# Designing a minibinder for an Amycolatopsis acyl carrier protein

The target is an acyl carrier protein from Amycolatopsis, possibly a single domain of a larger chain.

Target sequence: MNELAATDRESVCRWLTEHIARHRKADPATIGPDVPLAAYGLDSVLAVTLVADIEERYDLLLEPDTLWEYRTIALLADLVSARLNATTDSPGPG

Its site is mostly helical. The nonpolar target residues Val45, Val48, Val51, Ala52, Pro64 and Trp68 lie among acidic ones, including Asp53, Glu55, Glu56, Asp65 and Glu69. The binder has 89 residues and meets this surface with two helices.

Starting binder sequence: SEAERELEEWRREFRREQGPSFNELRDLIKEMQRAMREVESGESGPALERLRELREEYPEKARKFKKRMDKWLAEKGDELEEILRRLRQ

Structure prediction before any mutation:
């Protein structure tokens, strides 16, 4: 188990929460990590924007259909942190 | 499962039919973000000119994308919801 990946996951969740709240002009406290993103009224343009923002923020490449599978903040954070953890999970000197 | 196969087919169709317009809008948004960061860093007039051009292009391109996506979801959205419901069962 990787404690660094869990830390990255929490920071990704926080970033996503604040980011979605900003786009929706909502209090971040009302944004839940297990709530389907469609419930926040995100239209298709905001969905494209979210994908673009994630790609820029974390230097990742995502497919156009990413949000249909990873439909919550928690799922997106799992995906992003897993990608980041793969680069830090290489065998160390020890 | 049959529902997982249907989801995969739905996703492939989405990529084929909506992928190009999705990527076009996404690339425009990324160019705008890059130009804005260059302006904020104090870099230059070319970044400002580029940002102005992109901001003029964005509303129409976003509106056209949204219209196409709304039509897609009206035609295919119920199918997706049914597939997802079956996957939860």

All structures and outcomes here are computed predictions about the interface, and none has been measured. Each step alters the working design, meaning the best design so far.

## 1. I29V and L80I

The binder's Ile29 (helix 1) rests on the target's Val48, Thr49 and Ala52, and its Leu80 (helix 2) on Trp68. Can I order I29V with L80I without losing binding?

Yes, predicted binding holds steady, though the working design stays unchanged. Ile80 still meets Trp68, while the shorter Val29 gives up Val48, a contact that seems dispensable.

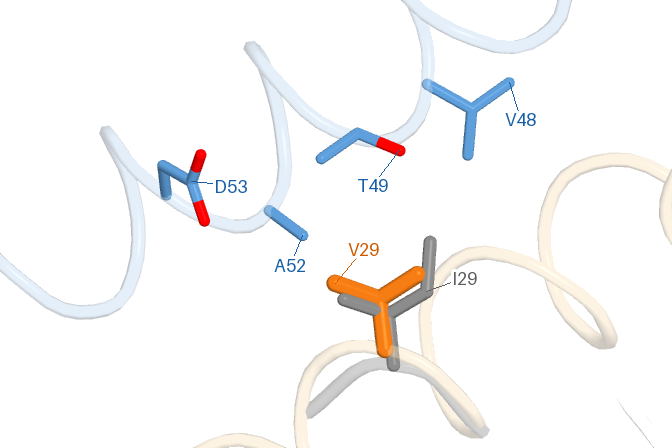
I29V beside target Val48, Thr49, Ala52 and Asp53, with the old side chain gray, the new one orange and target residues blue. These views use one predicted model apiece and draw its polar contacts as dashes; the description keeps to bonds found in a majority of the models.

## 2. E40A and E56K

Neither the binder's Glu40 (helix 1) nor its Glu56 (helix 2) has a lasting target contact. Do E40A and E56K reduce binding?

No, binding is expected to hold, and the pair is not adopted. The replacements also stay clear of the target, which probably explains why the change in charge matters so little.

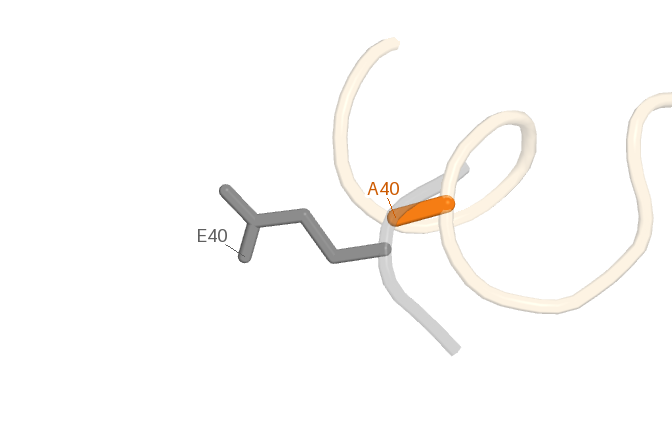
E40A, with no target residue near enough to draw.

## 3. Q18N and Q33M

On binder helix 1, Gln18 has no steady partner, while Gln33 hydrogen-bonds to the target's Asp53. Could you check whether Q18N with Q33M gives the target a stronger partner?

Yes, a stronger one is predicted, and it becomes the working design. Asn18 remains unengaged, while Met33 lies against the target's Ala52, Asp53 and Glu56. Methionine's flexible, nonpolar chain may gain more by covering that surface than the hydrogen bond provided, although neither substitution is tested alone.

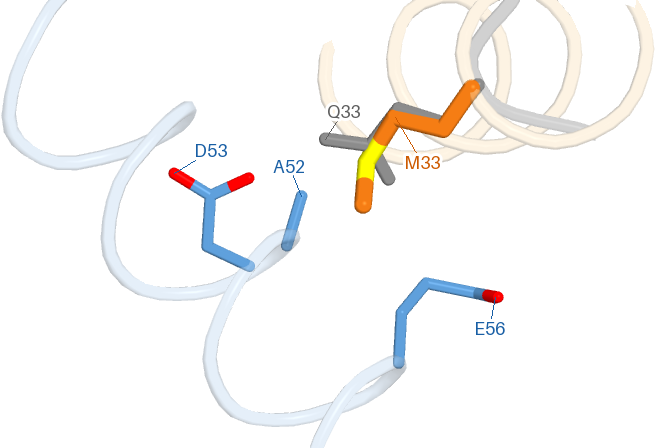
Q33M with target Ala52, Asp53 and Glu56.

## 4. F14K and L25I

On binder helix 1, Phe14 covers the target's Pro64, Asp65 and Trp68, and Leu25 touches its Val48. Is it safe to order F14K with L25I?

No, predicted binding falls sharply, and both are discarded. The variant cannot be placed reliably on the target, so its contacts are unknown. Lysine may be a poor substitute for a ring against proline and tryptophan, even with an acid nearby, but L25I could contribute.

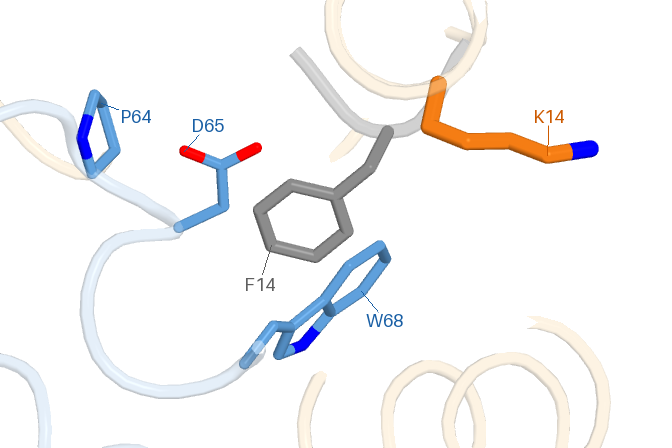
F14K with target Pro64, Asp65 and Trp68.

## 5. F22M, R34N and L84F

On binder helix 1, Phe22 spans the target's Val48, Val51 and Pro64, and Arg34 forms a salt bridge with its Glu56. On helix 2, Leu84 grazes target Arg71. Do F22M, R34N and L84F reduce binding?

Yes, they reduce modelled binding and are dropped. Met22 shifts toward target Pro64, Asp65 and Trp68, Asn34 loses the bridge, and Phe84 leans on Arg71. The binder's Trp10 and Leu80 both leave Trp68. Uncovering the valines and disturbing this cluster may explain the loss.

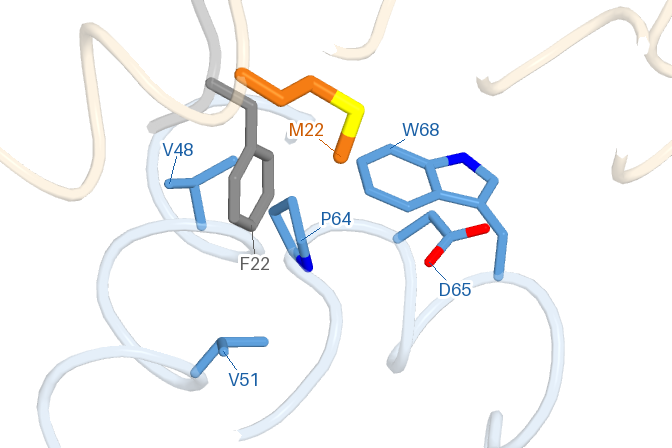
F22M with target Val48, Val51, Pro64, Asp65 and Trp68.

## 6. F14L, L25A and Y58F

Binder Phe14 sits on target Pro64, Asp65 and Trp68, and Leu25 on Val48, while Tyr58 (helix 2) skims target Val45 and Thr49. Do F14L, L25A and Y58F make a stronger partner?

No, the predicted partner is far weaker, and the working design stands. Leu14 retains only Asp65, although Ala25 still reaches Val48 and Phe58 settles against Val45 and Val48. Binder Ile29 also loses target Val48 and Ala52. The smaller side chains probably leave the nonpolar surface poorly covered.

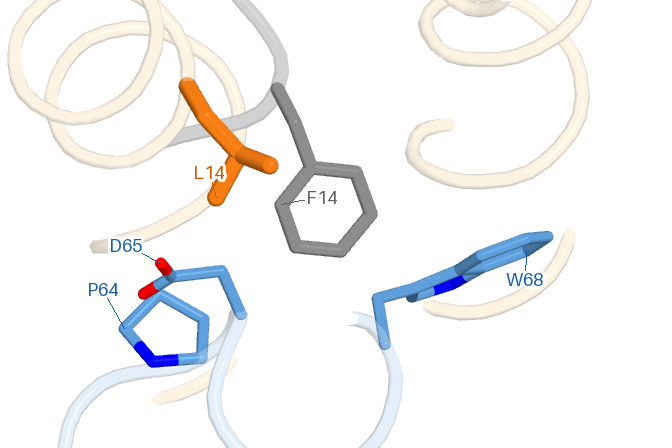
F14L with target Pro64, Asp65 and Trp68.

## 7. F22W and K30V

Binder Phe22 contacts target Val48, Val51 and Pro64. Further along helix 1, Lys30 touches target Ala52 and Glu56 and pairs with Glu55. Can I order F22W with K30V without sacrificing binding?

No, binding is expected to drop, so neither is kept. Trp22 retains the old contacts and adds target Ala47, while Val30 touches only Glu56. The lost salt bridge, the bulkier ring or both could be responsible.

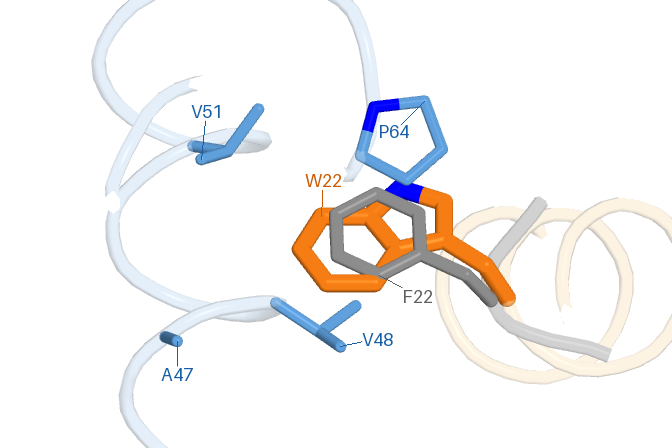
F22W with target Ala47, Val48, Val51 and Pro64.

## 8. R15I and Y58F

Binder Arg15 (helix 1) forms a salt bridge with target Asp65, and Tyr58 brushes target Val45 and Thr49. Do R15I and Y58F weaken binding?

No, computed binding holds, and the working design stays as it is. Ile15 touches Asp65 without pairing charges, so that bridge appears optional. Phe58 just grazes Val45. Its tolerance here suggests that the loss in step 6 owes more to F14L or L25A.

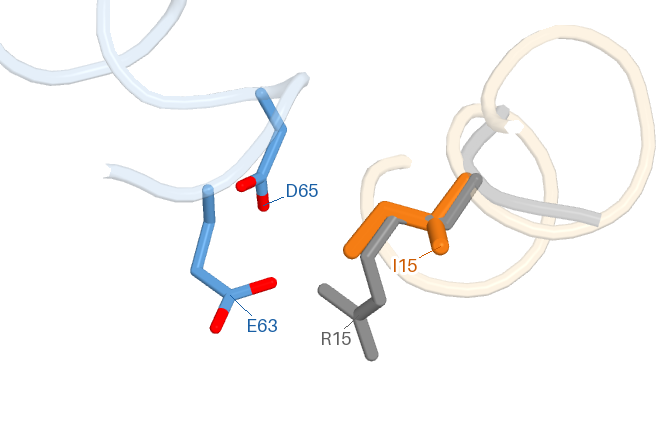
R15I with target Glu63 and Asp65.

## 9. R26L, L73D and E79R

Binder Arg26 (helix 1) touches target Ala52 and pairs with Glu55. On helix 2, Leu73 rests against target Trp68, and Glu79 has no steady partner. Would R26L, L73D and E79R give the target a stronger partner?

Yes, the prediction is stronger binding, and all three join the working design. Leu26 nestles against target Val48, Val51 and Ala52, Asp73 hydrogen-bonds to Trp68, and Arg79 stays unengaged. Binder Leu7, Trp10 and Arg15 also gain contacts. Leucine plausibly suits the valine patch better than arginine, but its share of the gain is not isolated.

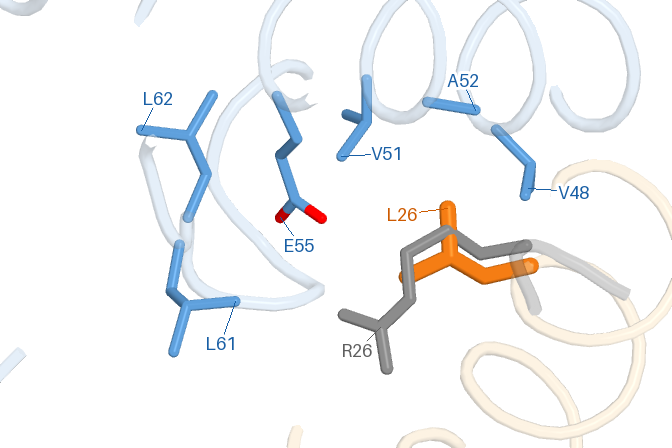
R26L with target residues including Val48, Val51, Ala52 and Glu55.

## 10. G19M and F22V

Binder Gly19 (helix 1) scarcely reaches target Pro64, which Phe22 covers along with Val48 and Val51. Can G19M and F22V be ordered at no cost to binding?

No, predicted binding drops, and the pair is set aside. Met19 and Val22 both touch Pro64, but neither reaches the target's valines, and binder Leu26 loses Val51. Bulk added nearby apparently cannot replace the reach of the ring.

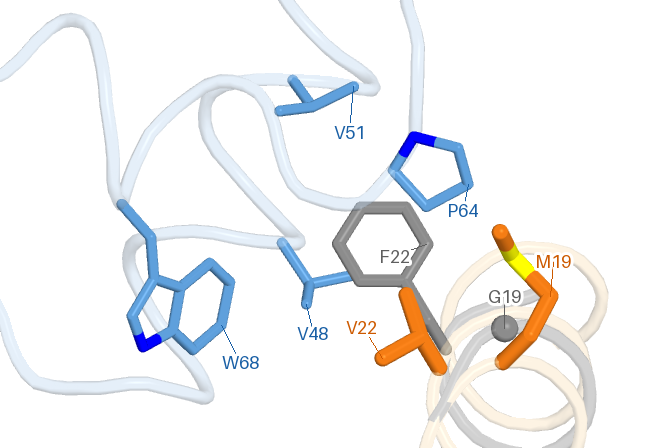
F22V and G19M with target Val48, Val51, Pro64 and Trp68.

## 11. K30A, D73E and L84F

Binder Lys30 touches target Ala52 and pairs with Glu55, Asp73 hydrogen-bonds to target Trp68, and Leu84 skims target Glu69 and Arg71. Do K30A, D73E and L84F reduce binding?

Yes, predicted binding falls greatly, and none is retained. No dependable bound arrangement emerges, so contacts cannot explain the result. Removing Lys30 and introducing Phe84 each featured in an earlier setback, but any of the three could matter.

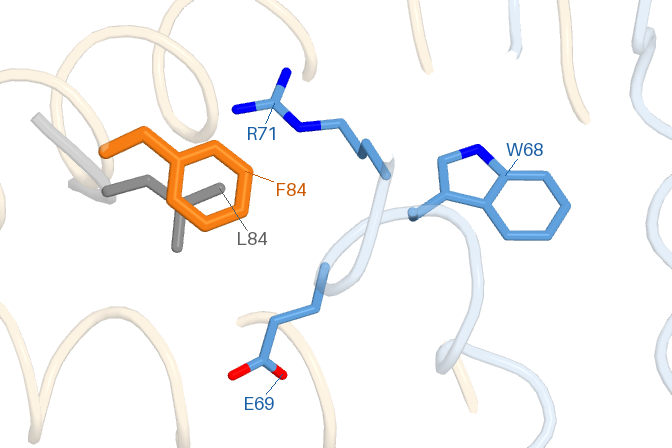
L84F, overlaid on the earlier design's pose, with target Trp68, Glu69 and Arg71.

## 12. E4L, R12E and F65M

Binder Glu4 and Arg12 (helix 1) lack steady contacts, while Phe65 (helix 2) lies on target Ser44 and Val48. Could you check whether E4L, R12E and F65M make a stronger partner?

No, the modelled partner is weaker and is not adopted. Met65 keeps Val48 but loses Ser44, and the other two remain unengaged. The missing ring may matter, though R12E also reverses a charge on a binder facing an acidic target.

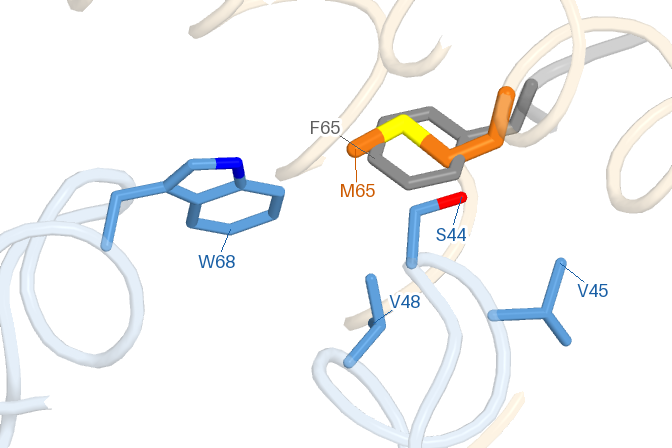
F65M with target Ser44, Val45, Val48 and Trp68.

## 13. R11Y and F14R

On binder helix 1, Arg11 pairs with target Glu69, and Phe14 covers target Pro64, Asp65 and Trp68. Can I order R11Y with F14R without worrying about binding?

No, a steep drop is predicted, and the working design stands. The variant's placement is too uncertain to assign contacts. As in step 4, a positive charge replaces Phe14, suggesting that this spot needs nonpolar coverage, although losing Arg11 may add to the cost.

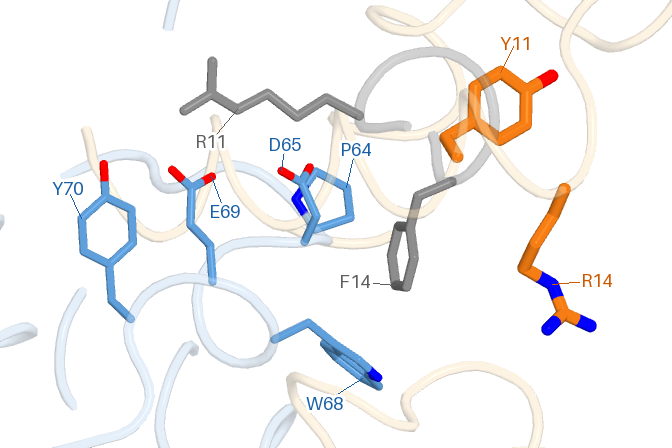
F14R and R11Y, overlaid on the earlier design's pose, with target Pro64, Asp65, Trp68, Glu69 and Tyr70.

## 14. F14Y and F22I

Binder Phe14 and Phe22 share target Pro64, with the former also on Asp65 and Trp68 and the latter on Val48 and Val51. Do F14Y and F22I lower binding?

Yes, computed binding is much lower, so both are rejected. Tyr14 keeps Asp65 and Trp68, even hydrogen-bonding to the latter, but leaves Pro64. Ile22 holds only Pro64. The new bond seemingly cannot repay the lost nonpolar packing.

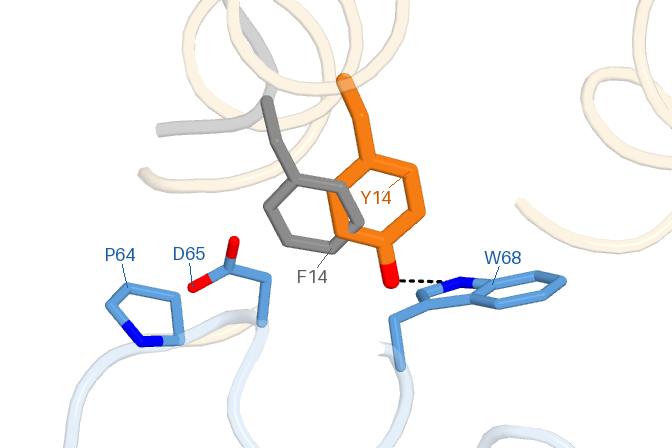
F14Y with target Pro64, Asp65 and Trp68.

## 15. R37K, K66Q and E81D

Binder Arg37 (helix 1) pairs with target Glu56. On helix 2, Glu81 pairs with target Arg71, and Lys66 brushes target Asp43, Ser44 and Val45. Do R37K, K66Q and E81D offer the target a stronger partner?

No, an equivalent one is predicted, and the working design is unchanged. Lys37 and Asp81 preserve both charges and both bridges, which likely explains the tie, and Gln66 still grazes Ser44 and Val45. The hydrogen bond from binder Asp73 to target Trp68 disappears, so it may be inessential.

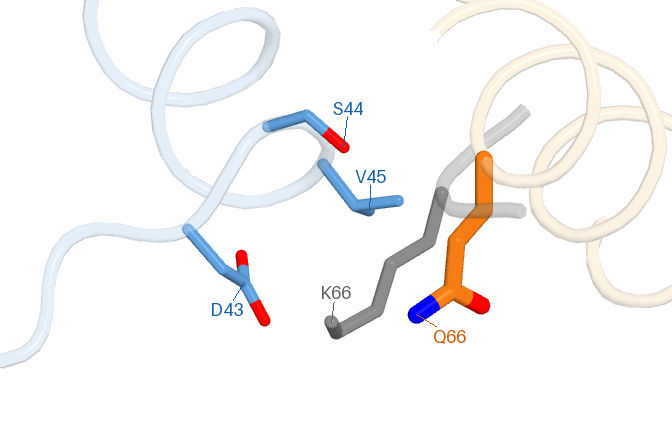
K66Q with target Asp43, Ser44 and Val45.

## 16. L7M, R15M and F22S

On binder helix 1, Leu7 touches target Glu69, Arg15 meets target Glu63 and pairs with Asp65, and Phe22 spans target Val48, Val51 and Pro64. Is it safe to order L7M, R15M and F22S?

No, binding is expected to fall heavily, and all three are dropped. There is no trustworthy complex to inspect. Since Arg15 proved replaceable in step 8, small, polar Ser22 is the likeliest cause, though the others are not cleared.

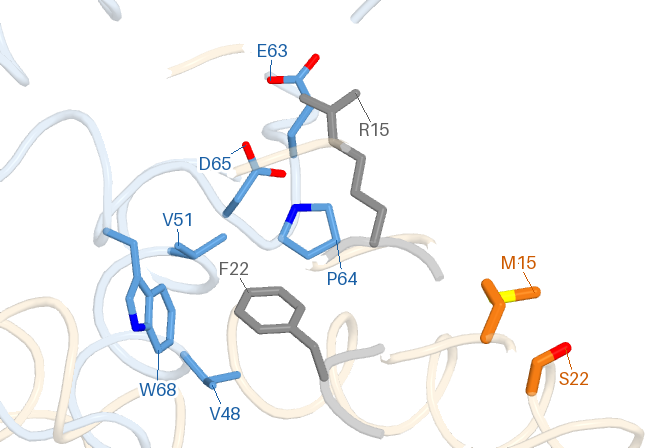
F22S and R15M, overlaid on the earlier design's pose, with target Val48, Val51, Glu63, Pro64, Asp65 and Trp68.

## 17. D73W and L80F

On binder helix 2, Asp73 hydrogen-bonds to target Trp68, and Leu80 rests against it. Do D73W and L80F reduce binding?

Yes, they reduce predicted binding and are not kept. Both new rings contact Trp68, and Phe80 adds target Glu69, but binder Trp10 loses target Asp65 and Trp68. The added bulk may crowd out an existing partner.

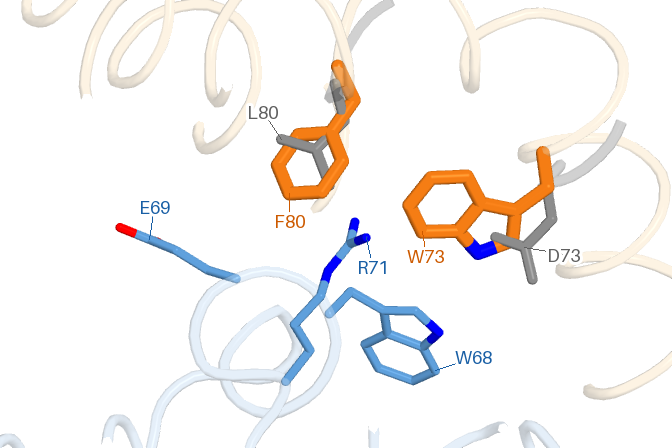
L80F and D73W with target Trp68, Glu69 and Arg71.

## What does this target want from a binder?

The best design comes from step 9 and carries Q18N, R26L, Q33M, L73D and E79R. It is predicted to bind far better than the start, with a confidently modelled interface.

Final binder sequence: SEAERELEEWRREFRRENGPSFNELLDLIKEMMRAMREVESGESGPALERLRELREEYPEKARKFKKRMDKWDAEKGDRLEEILRRLRQ

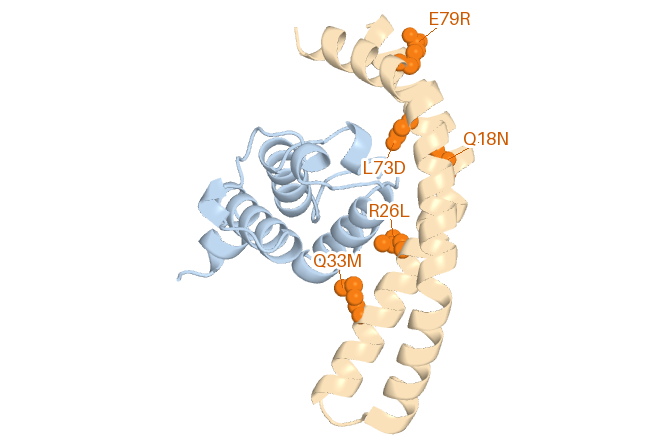
The final complex, with the target pale blue, the binder pale orange and side chains that differ from the start as orange spheres.

The predictions favor a nonpolar core built around binder Phe14, on target Pro64 and Trp68, and binder Phe22, spanning target Val48, Val51 and Pro64. Every variant replacing either fares worse, although always with other substitutions alongside. The favored binder also has leucine at 26 on the valine patch, methionine at 33 by target Ala52, and phenylalanine at 65 over target Ser44 and Val48.

Around that core, the predictions favor complementary charges, with binder Arg11, Lys30 and Arg37 facing target acids and Glu81 facing target Arg71. Charge-preserving swaps at binder positions 37 and 81 are tolerated, as is losing the bridge at 15. The changes they disfavor, each seen in combination, are charged or smaller residues at 14, smaller ones at 22, even the related rings Tyr14 and Trp22, removal of Lys30, and extra aromatic bulk around the target's Trp68.